# Designing an antibody Fv against Immunity protein 50

The target is Immunity protein 50 from Paenibacillus, and the sequence used here may represent one domain of it. The binding site spans several strands, neighbouring loops and a helical segment, and mixes many acidic side chains with nonpolar ones. The binder is an antibody Fv of 220 residues, made of a VH and a VL domain. Each reported effect, like each structure, is computed rather than measured.

Target sequence: MKITTFIEEFDLHDSLLENISINGEKLVLDIDLCNWRQKNYSPEEDEMKVIKVTFENVQNYHLDSTNDTVDSDSILEISCTDVDSSSTSKDIKIVFEGEGDIKIMTFRSDNVTVE

Starting design: VH: EVQLQESGPSLVKPSQTLSLTCSVTGDSVLNNIWSWIRKFPGNKLEYMGYIGVLGFTKYHPSLKSRISITRDTSKNQHYLQLSSVTTEDTATYYCANLHRNYWGEGTLVTVSA VL: DIVLTQSPATLSVTPGDSVSLSCRASQSVSTLLHWYQQKSHESPRLLIKYASIARSGIPSRFSGSGSGTDFTLSINSVETEDFGMYFCQQRTSNPWTFGGGTKLEIK

Structure prediction before any mutation:
Amino acid sequence: MKITTFIEEFDLHDSLLENISINGEKLVLDIDLCNWRQKNYSPEEDEMKVIKVTFENVQNYHLDSTNDTVDSDSILEISCTDVDSSSTSKDIKIVFEGEGDIKIMTFRSDNVTVE
Amino acid sequence: EVQLQESGPSLVKPSQTLSLTCSVTGDSVLNNIWSWIRKFPGNKLEYMGYIGVLGFTKYHPSLKSRISITRDTSKNQHYLQLSSVTTEDTATYYCANLHRNYWGEGTLVTVSA
Amino acid sequence: DIVLTQSPATLSVTPGDSVSLSCRASQSVSTLLHWYQQKSHESPRLLIKYASIARSGIPSRFSGSGSGTDFTLSINSVETEDFGMYFCQQRTSNPWTFGGGTKLEIK
């Protein structure tokens, strides 16, 4: 899906970031999603749901943290900005908190899949 | 620092209701799932059930007729009630948040005449 | 109910040995399988989450692998503090279940 569609459809606030994997041009995030925050949540569903989020064609990955590990870190926000008016790529920022630190992940990507 | 502490009677008679309190300190986050687990003699663990963020409960099917998990968010506590106990309910009882890996120290409850 | 079958039930080893503990699920749990250690008079301690992700602060001698129905906890060069009970757990459907456990003991 498009990056903007993903950000609009998924509320990542308070979801747990369990793993970060970089494999070539792919960035894979293992997230225990706060399913109870999602737009179409119903009480018959589980309140937490494990998802795998894969960003494609990743460039300029940077993690601004003194600690490069995650252990159920809380996602505070995700946002994106346009690269330019003719590009489908977005500059993405994910802010999360763990072990008393605020951590900031930035990268460029044009596509994301959710499993 | 997050701490979970179980409290309640250590001895309960058969046919009575076992009632336990879990007190949570050091975390004011209400966006969590609170669970009860018990360990039987012989080191067997049984997941009993949970109360979720929105107050819905899910129970182990074998316990569903006898179990109640409730909470009081103003006291930052959650509770286990298990009715009609038998000697087979003798166990160490833990409260936990399994997603955040918070565990209480456990409390031994003996069911004996 | 998803039944988790752990083997062996007891594993007697000397410190320095490397060991593997098995957990088999009665139906697929994907990678949603967690490993706990429990020593006498202590609460369960999470070691490995999601089959292969070590919790922060867990010694590197612990590792997990597997997907679907067959899972392994490996301990490379067992230390004296590693003796105790090991449980696998799944949280894919109600009821959430634990395996029967493997006791790791000194030979």

Residues are numbered sequentially along each chain, not by a standard antibody scheme. Binder residues carry the label VH or VL, and unlabelled residues belong to the target. The site includes the acidic Asp14, Glu18, Asp32, Asp46, Glu47, Asp71 and Glu99, together with Leu16, Trp36, Tyr41, Met48 and Val50. Each variant is built on, and compared with, the best design so far, called the reference.

## 1. VH N32H + VL I53L

The VH N32H + VL I53L variant looks like an improvement in predicted binding. Neither asparagine nor histidine at VH 32, in CDR-H1, makes a lasting contact with the target. At VL 53, in CDR-L2, leucine rests against Asn19 just as isoleucine does.

The contacts therefore do not explain the gain, and because the edits arrive together, neither can take the credit alone. Both are carried forward into the new reference.

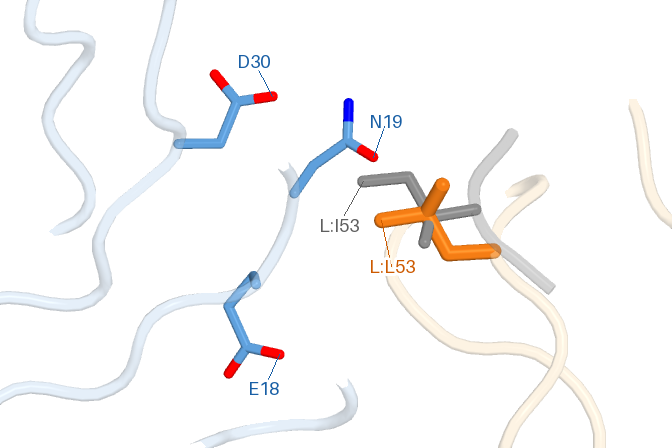
Close-up of VL I53L near target Glu18, Asn19 and Asp30, with the old side chain in gray, the new one in orange and target residues in blue. Each close-up shows one of several predicted models, with close polar atoms joined by dashes; the text goes by what most predictions agree on, which may be fewer bonds.

## 2. VH G52K

According to the model, VH G52K likely diminishes binding severely. VH Gly52, in CDR-H2, only grazes Glu47, and with lysine in its place the complex cannot be modelled reliably.

A positive charge might seem a natural match for this acidic loop. However, glycine has no side chain and permits backbone shapes that other residues resist, so the position may be unable to accommodate lysine. VH Gly52 stays.

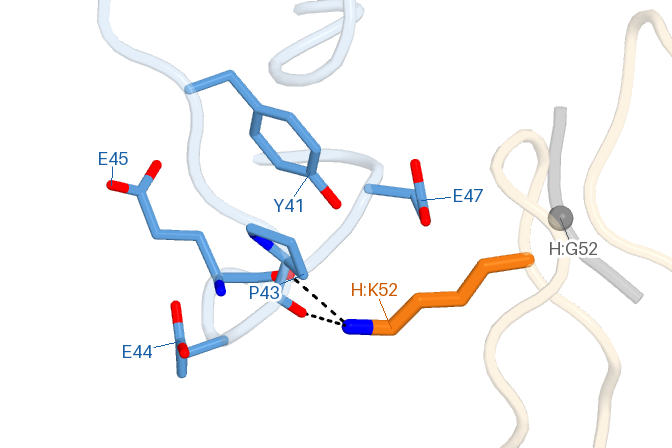
Close-up of VH G52K with target Tyr41, Pro43, Glu44, Glu45 and Glu47.

## 3. VH L54Y + VH R100N

Grafting VH L54Y + VH R100N onto the reference greatly loosens its predicted grip on the target. In the reference, VH Leu54 of CDR-H2 lies against the aromatic Trp36 and Tyr41. VH Arg100 of CDR-H3 packs against Leu16 and forms hydrogen bonds to Ser74 and the backbone of Asp14.

The variant has no dependable binding pose. Tyrosine may be too bulky for the first position and asparagine too short for the second, but the two effects cannot be separated. Neither edit is kept.

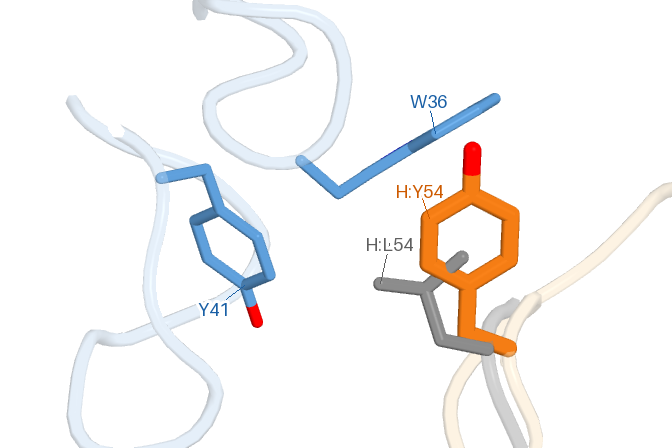
Close-up of VH L54Y with target Trp36 and Tyr41.

## 4. VH V53L

The VH V53L variant looks like a large step backward in modelled binding. At this CDR-H2 position, valine and leucine both pack against Trp36 and form a backbone hydrogen bond to Glu47. The contact that disappears lies on the other chain, where VL Tyr50 loses its hydrogen bond to Asp32.

The longer side chain may nudge the whole Fv out of position, although the contacts hardly account for so large a loss. VH Val53 is retained.

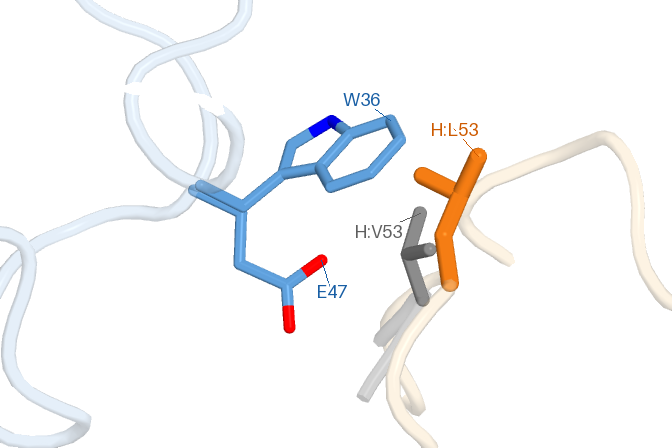
Close-up of VH V53L with target Trp36 and Glu47.

## 5. VH L54D

The calculation suggests that VH L54D sharply diminishes binding. The packing of VH Leu54 against Trp36 and Tyr41 is gone, and the aspartate sits close to Glu47, which is also negatively charged. VH Ile33 gains a contact with Glu47, evidently too little to compensate.

The edit probably pays twice, once for removing a nonpolar contact and again for bringing like charges together. The reference is unchanged.

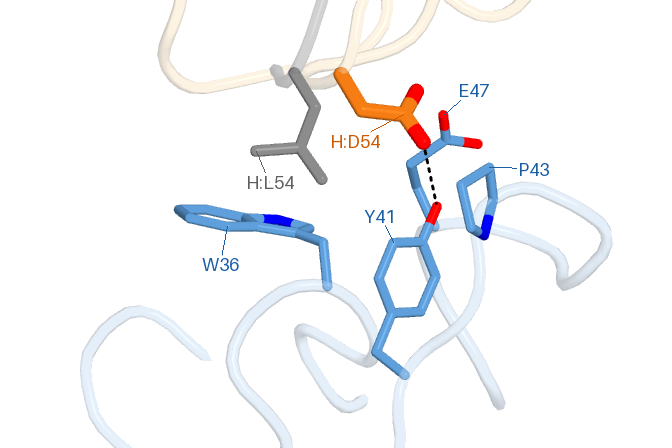
Close-up of VH L54D with target Trp36, Tyr41, Pro43 and Glu47.

## 6. VH I33V

Introducing VH I33V loosens the predicted grip on the target. VH Ile33, in CDR-H1, packs against Met48 in the reference, whereas valine misses that contact and merely brushes Glu47.

Valine is isoleucine less one carbon, and that carbon plausibly supplies the reach needed to meet the methionine. Even a conservative edit can matter at the edge of a contact. Isoleucine stays.

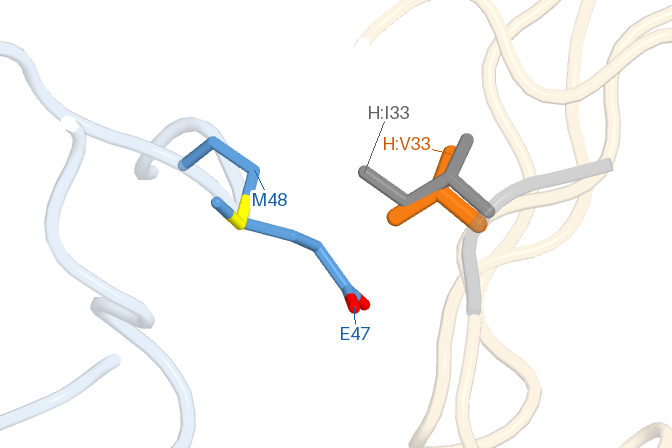
Close-up of VH I33V with target Glu47 and Met48.

## 7. VH L54S

In the prediction, the VH L54S variant looks like a step backward. Serine gives up the packing against Trp36 and Tyr41 and instead forms hydrogen bonds to Glu47 through both its backbone and its side chain. Elsewhere, VH Ile33 gains a contact with Glu47 and VH Phe56 one with Glu44, while the bond from VL Tyr50 to Asp32 is lost.

The penalty is milder than for aspartate, as would be expected without the charge repulsion. Even so, polar contacts seem a poor substitute for a nonpolar side chain beside two aromatic rings. VH Leu54 remains.

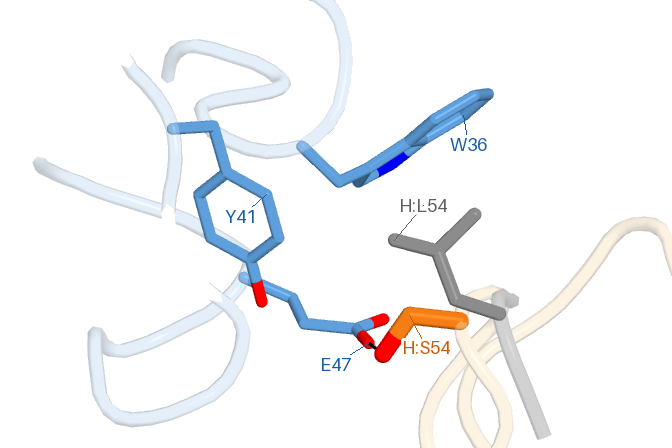
Close-up of VH L54S with target Trp36, Tyr41 and Glu47.

## 8. VH R100V + VL L53N

From what the model says, VH R100V + VL L53N likely diminishes binding. Valine at VH 100 forms neither of arginine's hydrogen bonds, to Ser74 and the Asp14 backbone, and has only a glancing contact with Leu16. At VL 53, leucine's packing against Asn19 gives way to an asparagine that scarcely reaches Glu18 and Asn19.

Both positions lose contact, so either edit or both could be responsible. The pair is discarded.

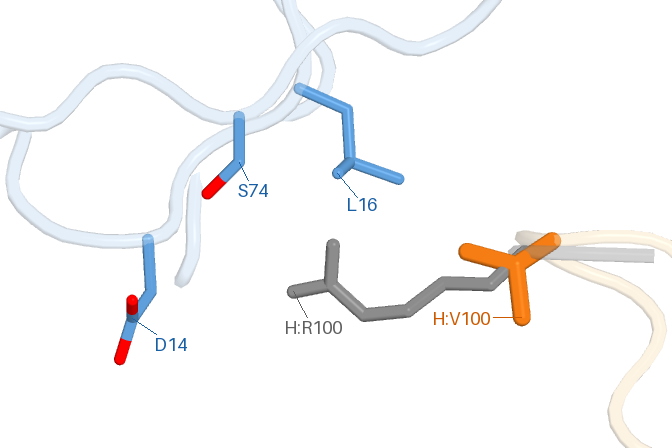
Close-up of VH R100V with target Asp14, Leu16 and Ser74.

## 9. VH G52S

Placing VH G52S in the reference weakens its computed hold on the target. Where glycine only skims Glu47, serine packs against it and forms a hydrogen bond, so the contacts alone would suggest a gain.

Both replacements at VH 52 fare worse than glycine, the small serine less badly than the long lysine. This pattern is consistent with a position that needs either free space or glycine's backbone freedom. Glycine is kept.

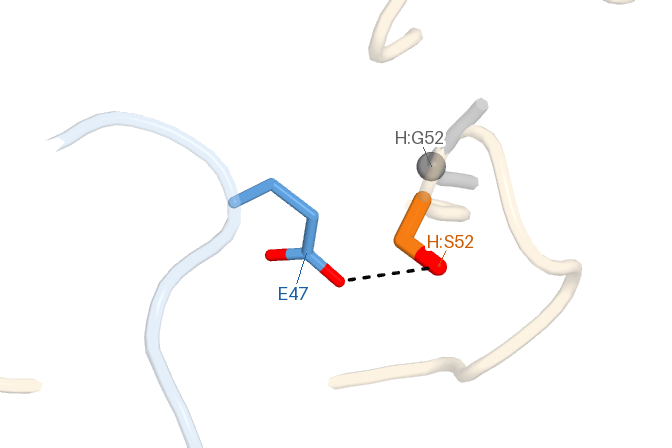
Close-up of VH G52S with target Glu47.

## 10. VL Y50V

The VL Y50V variant looks like a major setback for predicted binding. VL Tyr50, in CDR-L2, packs against Glu18 and the target's Val50 and forms a hydrogen bond to Asp32. With valine here, the model finds no convincing placement for the Fv.

Tyrosine offers a broad ring for packing and a hydroxyl group that suits a carboxylate. Valine has neither, which probably explains the loss, though this edit cannot show which feature matters more. VL Tyr50 stays.

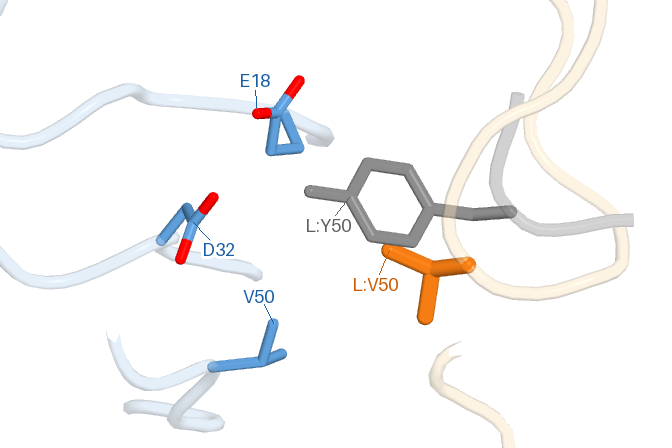
Close-up of VL Y50V with target Glu18, Asp32 and Val50.

## 11. VH R100Q

The model indicates that VH R100Q likely reduces binding. Glutamine preserves the packing against Leu16 but loses the hydrogen bonds to Ser74 and the Asp14 backbone. VL Leu53 picks up a contact with Glu18.

This variant isolates VH 100, previously changed only alongside other edits. Packing against Leu16 appears insufficient by itself, and arginine's long, positively charged side chain probably supplies polar contacts that shorter, neutral residues miss. Arginine is retained.

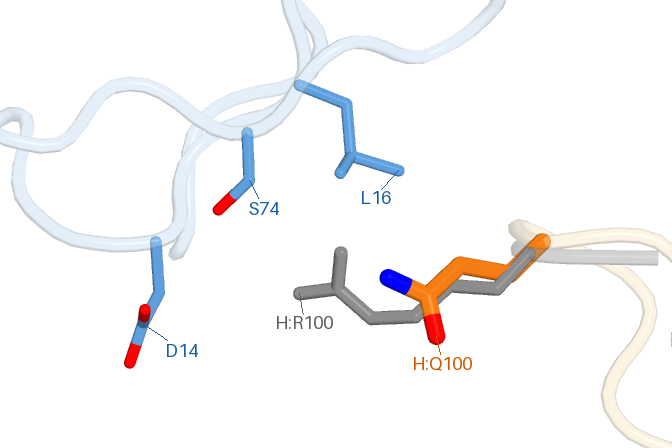
Close-up of VH R100Q with target Asp14, Leu16 and Ser74.

## 12. VH F56P

Grafting VH F56P onto the reference improves its predicted grip on the target. VH Phe56, in CDR-H2, lies against Pro43, whereas proline makes only a faint contact with Glu47. Nearby, VH Leu54 regains a backbone hydrogen bond to Glu47 that is also seen in the starting design.

Proline restricts backbone motion, so it may hold CDR-H2 in a shape that presents this bond well. If so, loop shape is worth more here than the aromatic contact surrendered. The variant becomes the reference.

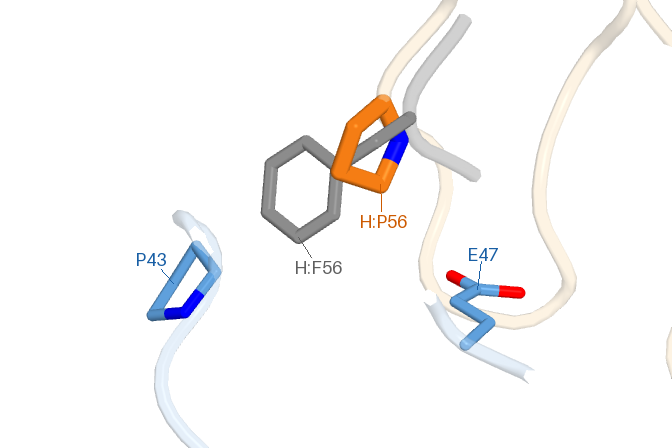
Close-up of VH F56P with target Pro43 and Glu47.

## 13. VH P56I

The VH P56I variant looks like a steep decline in expected binding. VH Pro56 has little direct contact to lose, only its light touch on Glu47, yet the isoleucine variant yields no trustworthy pose.

Size alone is an unlikely explanation, since the larger phenylalanine is tolerated. Isoleucine lacks proline's constraint and, unlike phenylalanine, branches next to the backbone, which may disfavor the loop shape needed. VH Pro56 stays.

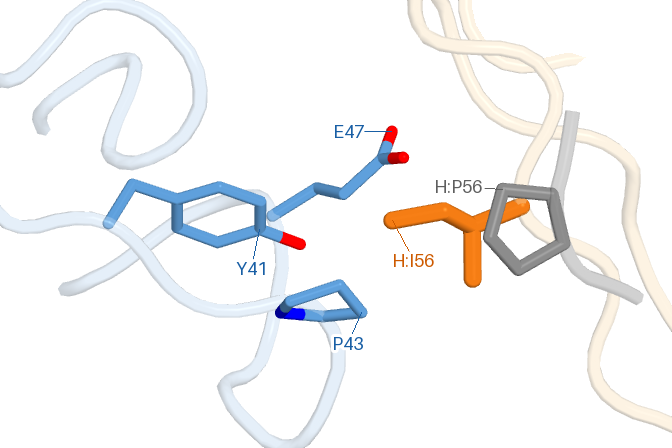
Close-up of VH P56I, with the variant laid onto the earlier design's pose, showing target Tyr41, Pro43 and Glu47.

## 14. VL K49R

By the model's account, VL K49R likely enhances binding. VL Lys49, a framework residue just before CDR-L2, forms salt bridges with Glu18 and Asp71 and a hydrogen bond to Ser72. Arginine loses the Ser72 bond but keeps both salt bridges, packs against Asp71 and adds hydrogen bonds to the backbones of Glu18 and Val70.

The charge is the same, so the gain probably comes from arginine's flat guanidinium group, which can donate hydrogen bonds in several directions at once. The edit is carried forward into the new reference.

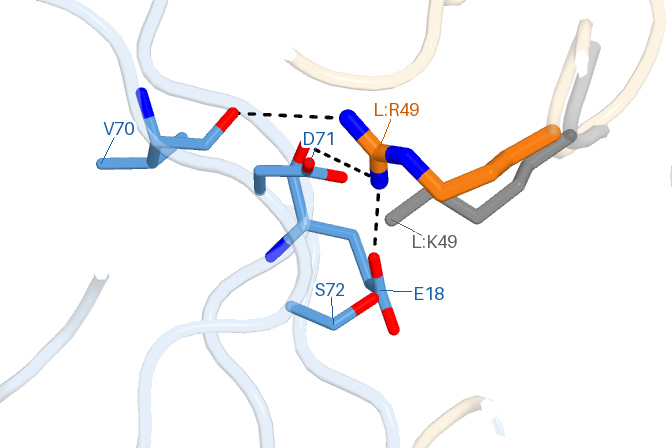
Close-up of VL K49R with target Glu18, Val70, Asp71 and Ser72.

## 15. VH L30F

Adding VH L30F to the reference leaves its predicted grip essentially unchanged. Neither leucine nor phenylalanine at this CDR-H1 position engages the target consistently, so the larger ring presumably has nothing there to pack against. The edit is not adopted.

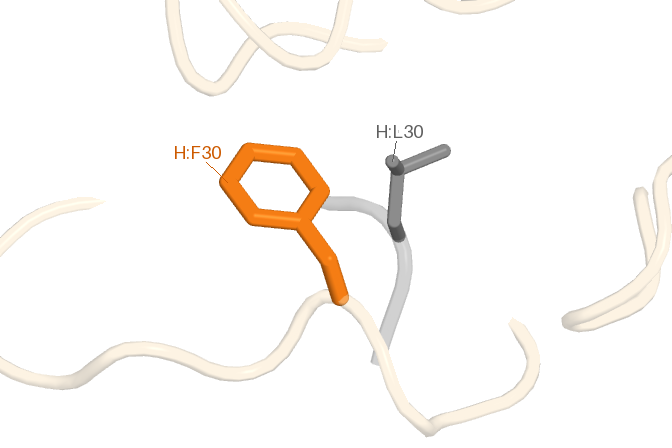
Close-up of VH L30F, with no target residue near enough to be drawn.

## 16. VL N94Q

The VL N94Q variant looks about even with the reference in modelled binding. VL Asn94, in CDR-L3, only just reaches Asp46, while the longer glutamine packs against it and forms a hydrogen bond. VH Ile33 also picks up a contact with Met48.

The added contacts bring no clear benefit, perhaps because the new hydrogen bond merely replaces bonds to water. VL Asn94 is kept.

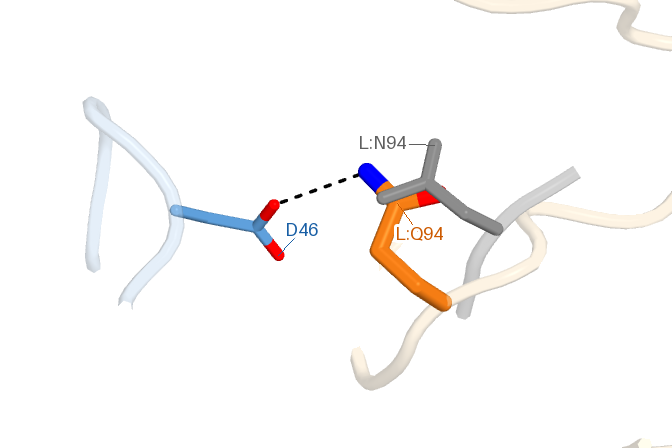
Close-up of VL N94Q with target Asp46.

## 17. VH V29I

The prediction is that VH V29I has little or no effect on binding. Neither valine nor isoleucine at this CDR-H1 position holds a contact with the target. VH Asn31 gains packing against Trp36 and VH Val53 against Glu47, but these indirect changes appear too minor to matter. The reference stands.

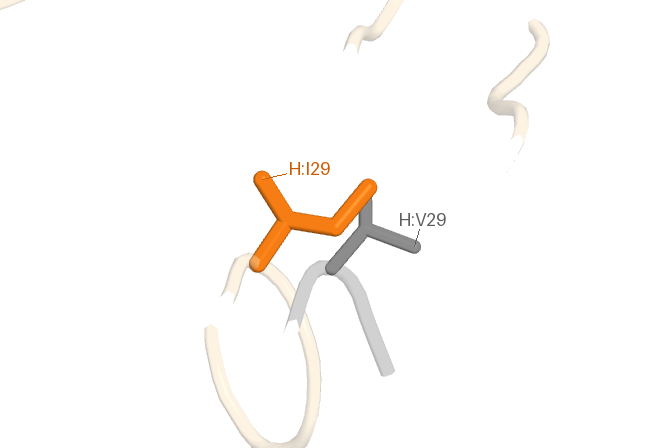
Close-up of VH V29I, with no target residue near enough to be drawn.

## The final design

The best design is variant 14, which carries VH N32H + VH F56P + VL K49R + VL I53L. It is predicted to bind far better than the starting design, and its interface is modelled with confidence.

Final design: VH: EVQLQESGPSLVKPSQTLSLTCSVTGDSVLNHIWSWIRKFPGNKLEYMGYIGVLGPTKYHPSLKSRISITRDTSKNQHYLQLSSVTTEDTATYYCANLHRNYWGEGTLVTVSA VL: DIVLTQSPATLSVTPGDSVSLSCRASQSVSTLLHWYQQKSHESPRLLIRYASLARSGIPSRFSGSGSGTDFTLSINSVETEDFGMYFCQQRTSNPWTFGGGTKLEIK

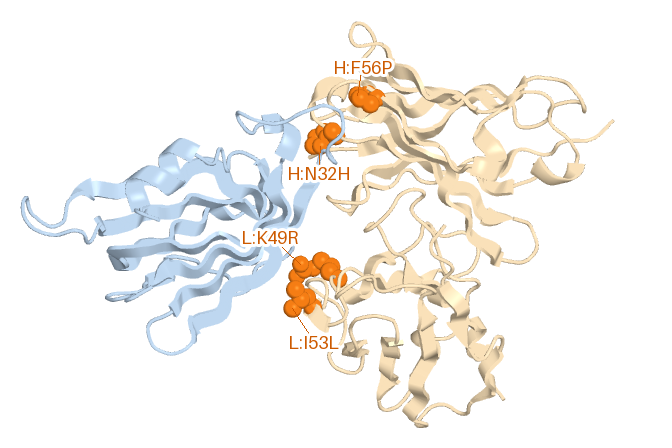
The whole final complex, with the target in pale blue, the binder in pale orange and the side chains that differ from the start as orange spheres.

## What this target wants from a binder

On the VL side, the predictions favor positive charge and hydrogen bond donors facing the acidic residues. Arginine at VL 49 bridges Glu18 and Asp71 while also bonding to the target backbone. Tyrosine at VL 50 packs against Glu18 and forms hydrogen bonds to it and to Asp32. Around them, VL Arg55 and VL Ser56 engage Asp71, the serine also bonds to Glu99, and VL Leu32 and VL Leu53 rest against Val50 and Asn19, respectively. Of these four supporting positions, only VL 53 is varied, and never alone.

On the VH side, the predictions favor closely fitted nonpolar side chains and a particular CDR-H2 shape. VH Val53 packs against Trp36, VH Leu54 against Trp36 and Tyr41, and both bond to Glu47 through their backbones. Glycine at VH 52 and proline at VH 56 probably support this arrangement. Isoleucine is preferred to valine at VH 33, near Met48, which the untested VH His99 also contacts. Arginine is favored at VH 100, where it reaches Asp14, Leu16 and Ser74.

The predictions argue against adding a side chain at VH 52, enlarging VH Val53, placing isoleucine at VH 56, or shortening VH Arg100 or VL Tyr50. They also disfavor small polar residues at VH 54, especially an acidic one beside Glu47. The edits tried at VH 29, VH 30 and VL 94 make little difference, and an extra hydrogen bond does not by itself improve predicted binding.